Minibinder variants against a bacterial zinc finger Ogr/Delta-type domain-containing protein

The surface covered on the target, a bacterial zinc finger Ogr/Delta-type domain-containing protein, ran from an aromatic loop and nearby strands to a helical region bearing a tryptophan and several lysines and arginines. All structures and binding effects described here were computed, not measured.

Target sequence: MTSQNPDCPYCGKTSVLTSSREVYGGRNFGPIYLCKCVPGYAYVGCHKDTIKPLGRLADKELRYWKKEAHAAFDPLWKSKKMKRGHAYGWLAEQLGISKEECHIGMFDVATCERVKYLCIAKMNSLAQNHQ

Starting sequence of the 94-residue minibinder: GLQEMTAKQLFKTFKSALPSASEEFKKKVKDKFNLTDEDLEELGQEVISMLDNFPSDSTLKEMIEFQDPLQDIFQVDKAQLEFLVFFMKLYMNQ

Structure prediction before any mutation:
């Protein structure tokens, strides 16, 4: 009862709690908070068995850039060029944040873009120089 | 099979399997994903949290098929899902 629907960060209006069916062609992946103020809508899912949002509503651009950032970052450790913890420590240092704050899923568009650039450059450096 | 296991079943199995895994099993997983012991523990906890957040009746097949929409809604990392699949395949084949 005390929880409020989060405000949409793009238009400021209160988001609507609804079924994810609205955004995935009738497939139900649980409840979402939805705002239709932008093309492709803004939305976020909820913690299991609650209506507590998992984070801020994300529009199409932010959803895209989070995926791009992960796609650029993960090869640093999955290709065995760096240990996973070292890769996160390095990224946090590049961004000027603590390792504990370094969560790509929580970054804004500008930060995700920077992550992609940094990781691609790092990967190229590691592959070319073997240092 | 593994593809038909639900998020609830995967959560229960994975959560118990990780701490009880042999050192040989852990080494195979660490080598596959280039992890230290600390990395393995941290990634394991992330996977537990991911599984706890999934709709309980979603199957592994559905998680893989719909991973892009699920990444949008549940902020699921594809690397976490890849790790879970490898871990469970290795575990089920023991």
């Amino acid at each position: 009862m005390t929880s409020q629907n989060p405000d949409c960060p793009y238009c400021g209006k209160t988001s609507v709690l609804t079924s994810s069916r609205e955004v995935y062609g009738g497939r139900n992946f649980g409840p979402i908070y939805l705002c239709k103020c932008v093309p492709g809508y803004a939305y976020v899912g909820c913690h299991k068995d609650t209506i507590k949002p998992l984070g801020r509503l994300a529009d199409k651009e932010l959803r895209y850039w989070k995926k791009e950032a992960h796609a650029a970052f993960d090869p640093l450790w999955k290709s065995k060029k760096m240990k996973r913890g070292h890769a996160y420590g390095w990224l946090a240092e590049q961004l000027g944040i603590s390792k504990e704050e370094c969560h790509i899923g929580m970054f804004d568009v500008a930060t995700c873009e920077r992550v992609k650039y940094l990781c691609i450059a790092k990967m190229n450096s590691l592959a070319q120089n073997h240092q | 099979g593994l593809q038909e296991m639900t998020a609830k079943q995967l959560f229960k199995t994975f959560k118990s399997a990780l701490p009880s895994a042999s050192e040989e099993f852990k080494k195979k997983v660490k080598d596959k994903f280039n992890l230290t012991d600390e990395d393995l523990e941290e990634l394991g906890q992330e996977v537990i949290s991911m599984l706890d957040n999934f709709p309980s009746d979603s199957t592994l097949k559905e998680m893989i098929e719909f991973q892009d929409p699920l990444q949008d809604i549940f902020q699921v990392d594809k690397a976490q899902l890849e790790f879970l699949v490898f871990f469970m395949k290795l575990y089920m084949n023991q």

The first candidate, L43Q in binder helix 3, was predicted to impair binding severely. Leucine had rested against target R84; glutamine kept that contact and added a hydrogen bond, while binder Q71 lost contact with target K67. The new bond apparently could not replace a nonpolar neighbor for the arginine's long side chain.

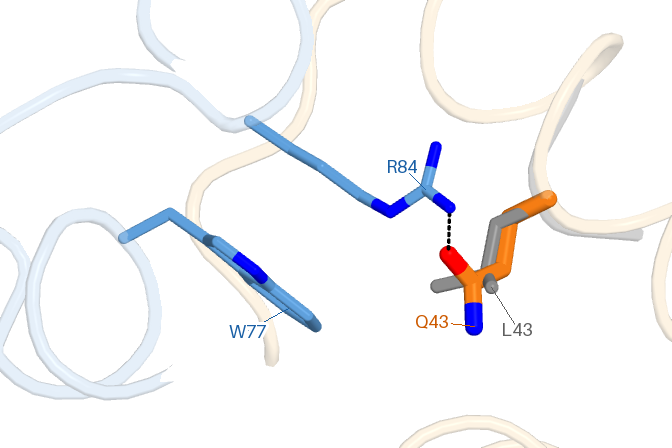
Binder edit L43Q is shown with the old side chain gray, the new one orange, and target W77 and R84 blue. Dashes in these pictures mark polar contacts in a single prediction; a bond that most other predictions lack is treated as absent in the text.

With D31E/F66H, predicted affinity rose, making this the best design so far. Binder position 31 kept its backbone hydrogen bond to target K80. In helix 4, phenylalanine had lain against target R27 and F29, whereas histidine met F29 and Y24 and hydrogen-bonded to the latter. A polar ring can suit a tyrosine, but neither edit was tested alone.

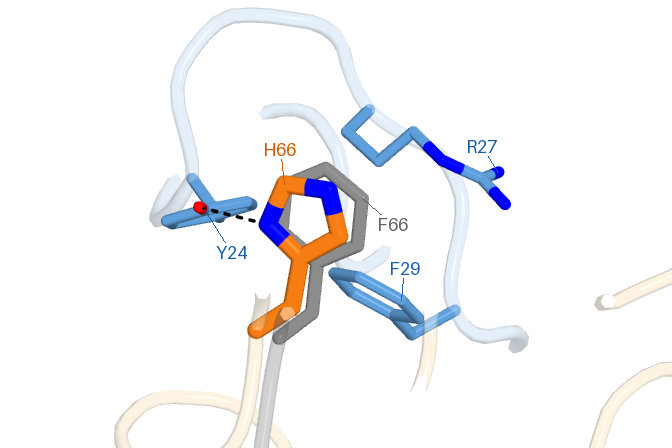
F66H is shown with target Y24, R27 and F29.

Adding L35E/E62W to that design made the modelled interaction much weaker, leaving no reliable binding arrangement. Binder L35 had nestled against target W77 and R84, and binder E62 had formed a salt bridge with target R27. Placing charge in a nonpolar contact or removing a charge pair could each have been responsible.

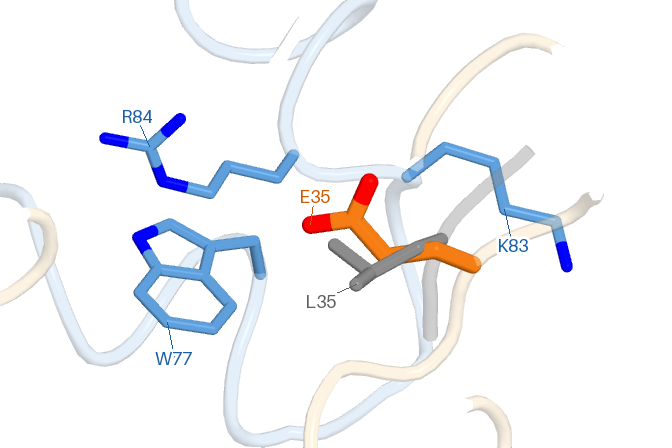
L35E appears with target W77, K83 and R84.

Predicted affinity fell sharply with D39R, and the binder could not be placed with confidence. In helix 3, D39 had hydrogen-bonded to the backbone of target R84 and G85. A carboxylate readily accepts bonds from backbone amides; arginine cannot, and it would also bring positive charge to an already basic patch.

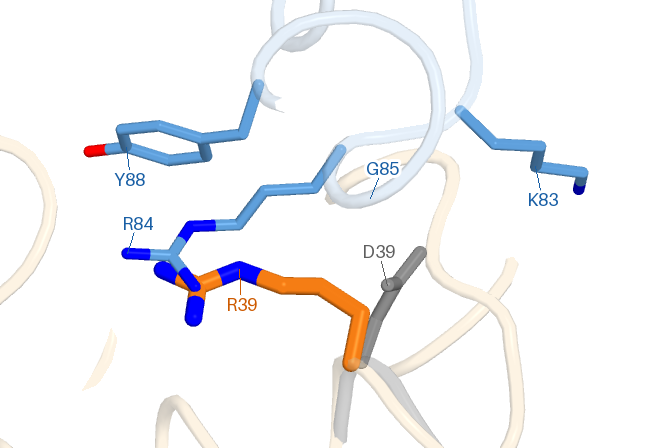
D39R is overlaid on the earlier pose, with target K83, R84, G85 and Y88.

The candidate D39G/L70A was predicted to impair binding greatly and gave no dependable complex. Glycine removed the side chain that had bonded to the target backbone at R84 and G85, and alanine shortened a helix 4 leucine that had touched target F29. The two effects could not be separated.

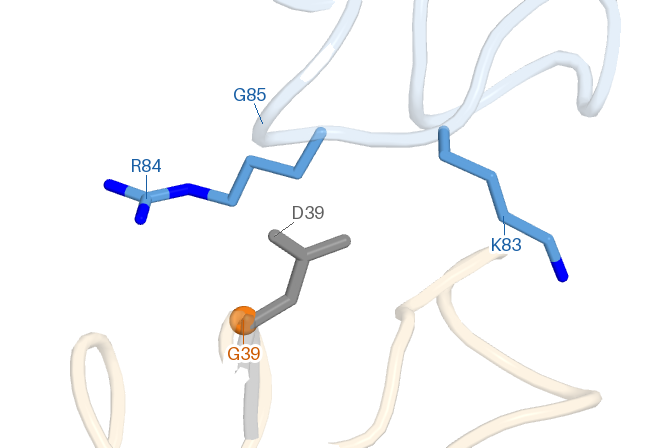
D39G is superimposed on the earlier pose, with target K83, R84 and G85.

For D39T/D77S, the modelled interaction became far weaker. Threonine still touched target R84 but lost the backbone bonds to R84 and G85. Serine kept contact with target H70 and removed a negative charge near target D74. The lost bonds were the likelier cause, although contacts around target Y24 also shifted.

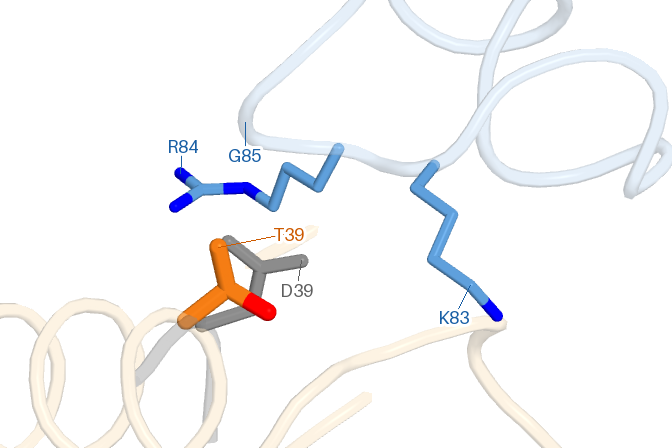
D39T is drawn with target K83, R84 and G85.

Q71S left predicted affinity about the same and was not kept. The helix 4 glutamine had leaned on target K67, which the shorter serine scarcely reached, suggesting that this contact contributed little.

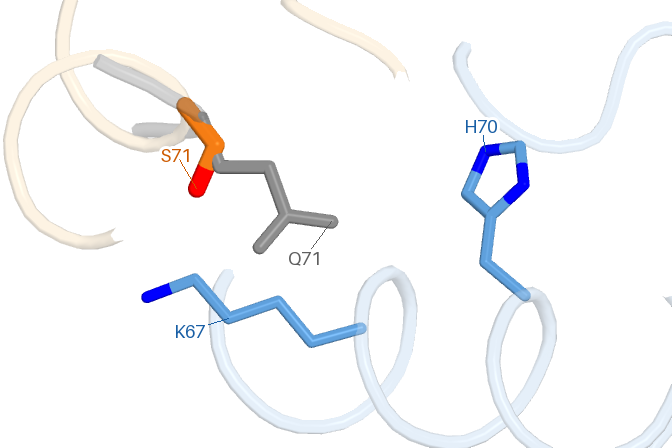
Q71S is shown with target K67 and H70.

N53S, in helix 3, made no appreciable difference to the modelled interaction and was set aside. Asparagine had only grazed target C46, H47, K48 and L54, and serine brushed K48 alone, so there was probably little to lose.

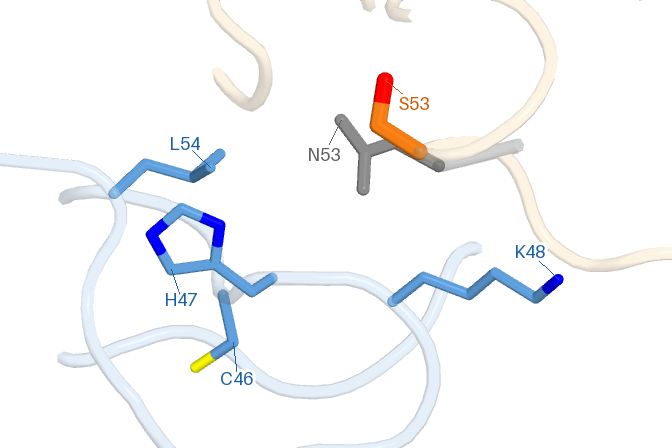
N53S appears with target C46, H47, K48 and L54.

With F74V/Q75I, predicted affinity fell steeply, and the binder's placement became uncertain. Binder F74 had sat against target F29 and L54, while binder Q75 had made only glancing contacts, including target K66 and G105. Valine may have been too small to fill the ring's place, though a penalty from the isoleucine could not be excluded.

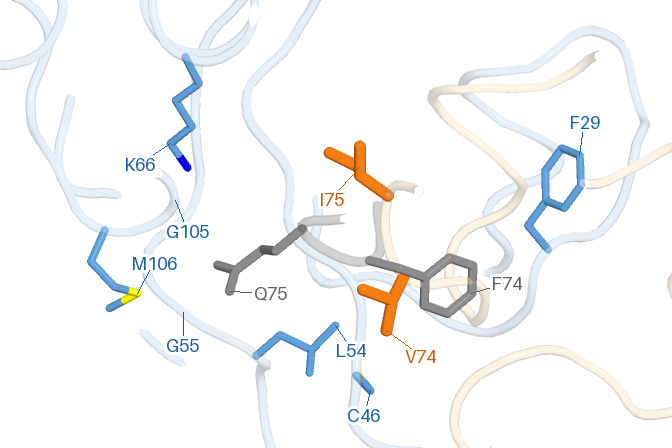
F74V/Q75I is overlaid on the earlier pose, with target residues including F29, L54, K66 and G105.

D39N/L70A made the modelled interaction much weaker, with no trustworthy pose. Asparagine resembles aspartate in shape but lacks the charge that probably suited target R84 and the adjoining backbone. Because alanine again trimmed a side chain facing target F29, the cost of asparagine alone remained unknown.

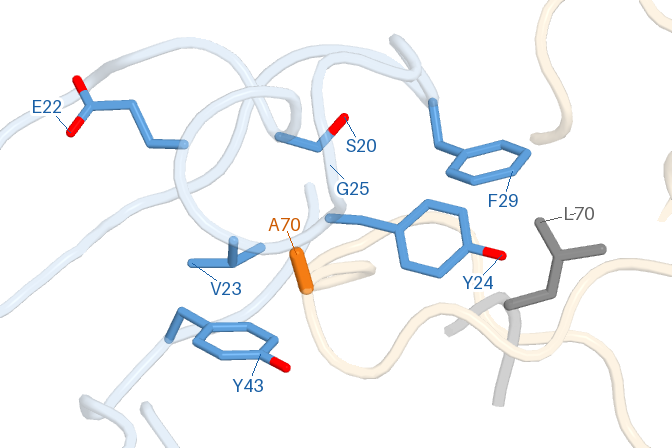
L70A is superimposed on the earlier pose, with target residues including Y24, F29 and Y43.

The helix 4 pair H66W/D68Y was predicted to impair binding markedly. Tryptophan touched target Y24, R27 and F29 but lacked histidine's hydrogen bond to Y24, and tyrosine settled against target K67, which aspartate had hardly reached. Elsewhere, backbone hydrogen bonds appeared, but binder F74 parted from target L54 and binder D77 from target H70. The bulkier rings may together have shifted the binder unfavorably.

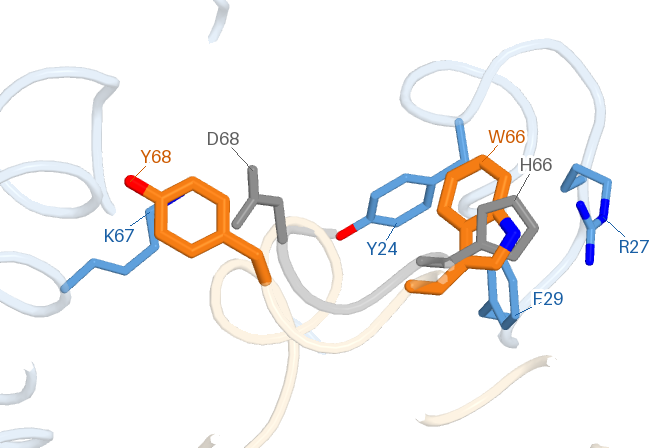
H66W/D68Y is drawn with target Y24, R27, F29 and K67.

D77T made the modelled interaction stronger and joined D31E/F66H in the best design so far. Threonine preserved this loop position's contact with target H70 while removing the negative charge near target D74, so relief of repulsion was a plausible cause. Contacts also rearranged around target Y24 and R27. Any similar benefit from serine earlier could have been masked by D39T.

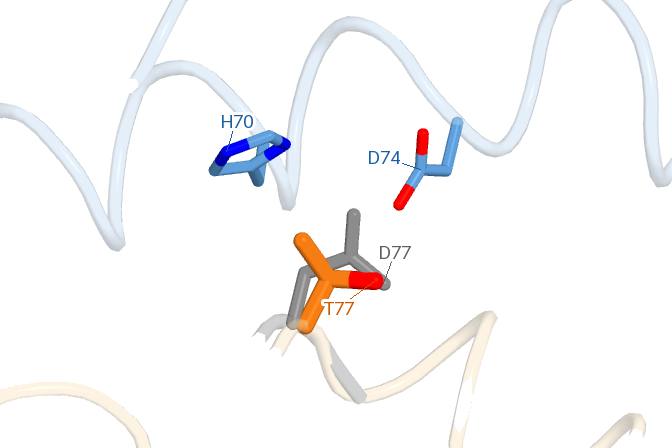
D77T is shown with target H70 and D74.

Predicted affinity held roughly steady with P69V, which was not retained. The helix 4 proline had touched target Y24 and F29, and valine kept only Y24. This particular contact with F29 therefore seemed dispensable.

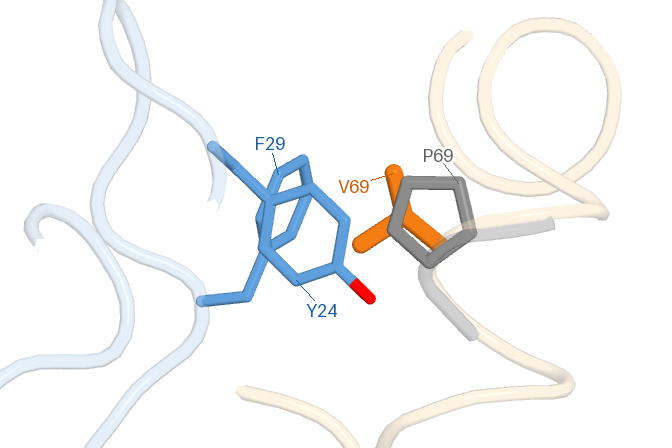
P69V appears with target Y24 and F29.

S58L was predicted to improve binding and was carried into the best design so far. The loop serine had made no lasting target contact, whereas leucine reached target R27 and F29, probably burying more of the arginine's aliphatic stem and the aromatic ring. Among other shifts, binder D57 gained a salt bridge to target R27, and binder H66 replaced D72 as hydrogen-bond partner to target Y24.

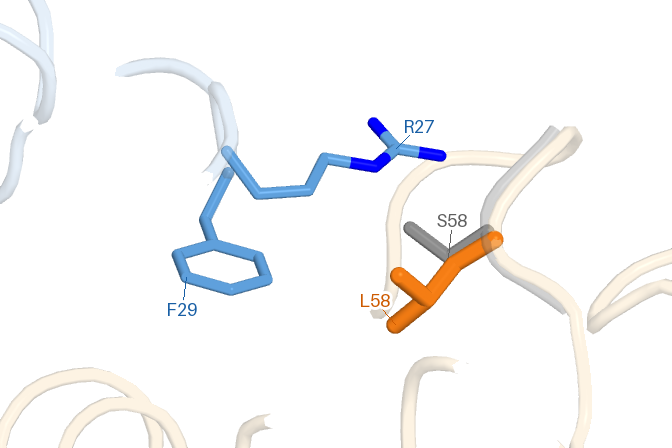
S58L is drawn with target R27 and F29.

On that background, H66G left the modelled interaction about as strong and was not adopted. Glycine gave up histidine's contacts with target Y24, R27 and F29, including the hydrogen bond. Binder D72 and I73 engaged Y24 instead, which may have compensated.

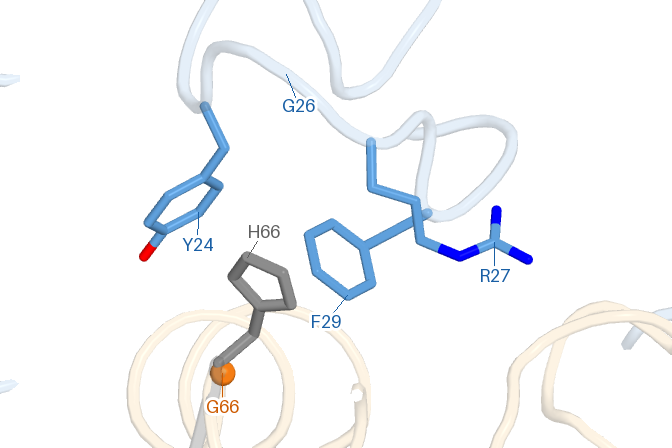
H66G is shown with target Y24, G26, R27 and F29.

Q75G had little effect on predicted affinity, so the glutamine stayed. Its hydrogen bond to the backbone of target G105 disappeared in the candidate, and target Y24 passed from binder H66 to D72 and I73. The loop's bond did not appear essential.

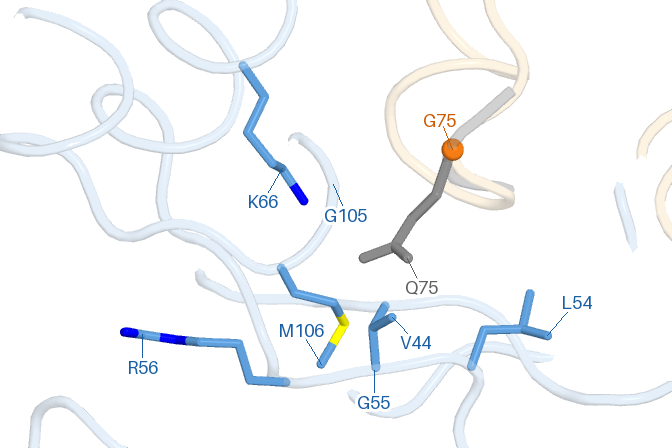
Q75G appears with target residues including L54, K66, G105 and M106.

P55V was predicted neither to improve nor to impair binding noticeably and was not kept. Valine rested on target F29 as the loop proline had, suggesting that either small nonpolar side chain could serve.

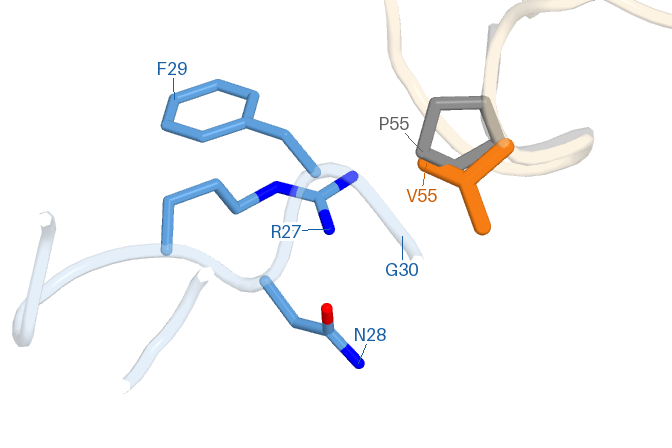
P55V is drawn with target R27, N28, F29 and G30.

With S56T, the modelled interaction was essentially unchanged in strength, and serine was retained. Its hydrogen bond to target K48 gave way to a faint contact from threonine, and binder D68 lost a salt bridge to target K67. Such polar contacts may add little where water competes for them.

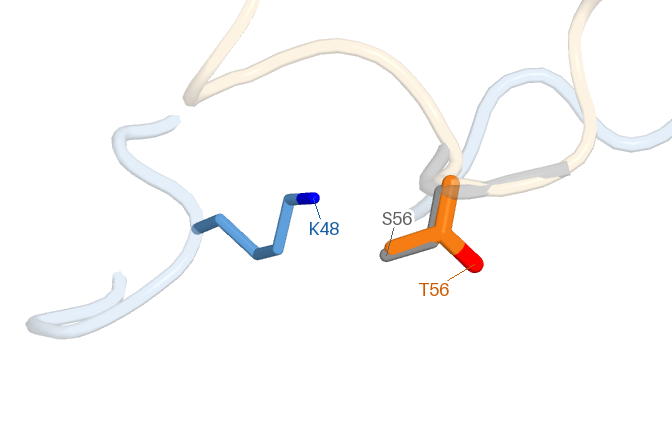
S56T is shown with target K48.

The best design overall carried D31E/S58L/F66H/D77T. Its predicted affinity was far above that of the start, and its interface was modelled with confidence.

Final sequence: GLQEMTAKQLFKTFKSALPSASEEFKKKVKEKFNLTDEDLEELGQEVISMLDNFPSDLTLKEMIEHQDPLQDIFQVTKAQLEFLVFFMKLYMNQ

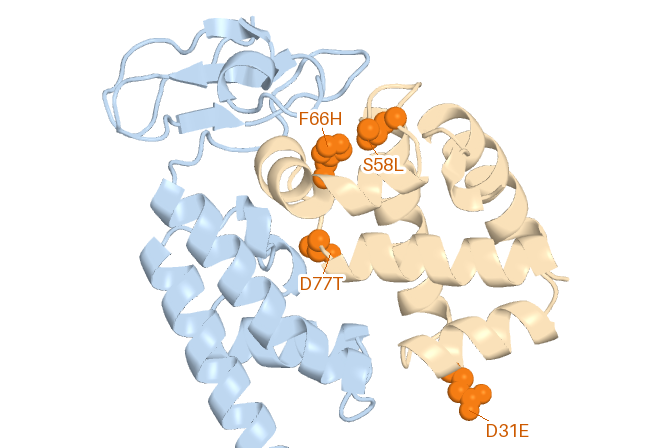
The final complex is shown with the target pale blue, the binder pale orange, and side chains differing from the start as orange spheres.

On the target's helical region, the predictions favored aspartate at binder position 39, bonded to the backbone of target R84 and G85, and a nonpolar leucine at position 43 against R84. Binder F33 and L35 covered target W77, and neutral threonine at position 77 was preferred to aspartate beside target H70 and D74. Acidic binder residues paired with basic target residues, including E46 with R84, D72 with R63 and K67, and E82 with K78, although these three binder positions were never varied.

Around target F29, the predictions favored nonpolar coverage, with leucine at binder position 58 and probably L70 and F74, which were changed only in paired edits. Binder positions 53, 55, 56, 66, 69, 71 and 75 each tolerated the one edit tried there alone. The predictions argued against replacing binder D39, making position 43 polar or placing an acid beside target D74, and, less specifically, against the combinations L35E/E62W, F74V/Q75I and H66W/D68Y.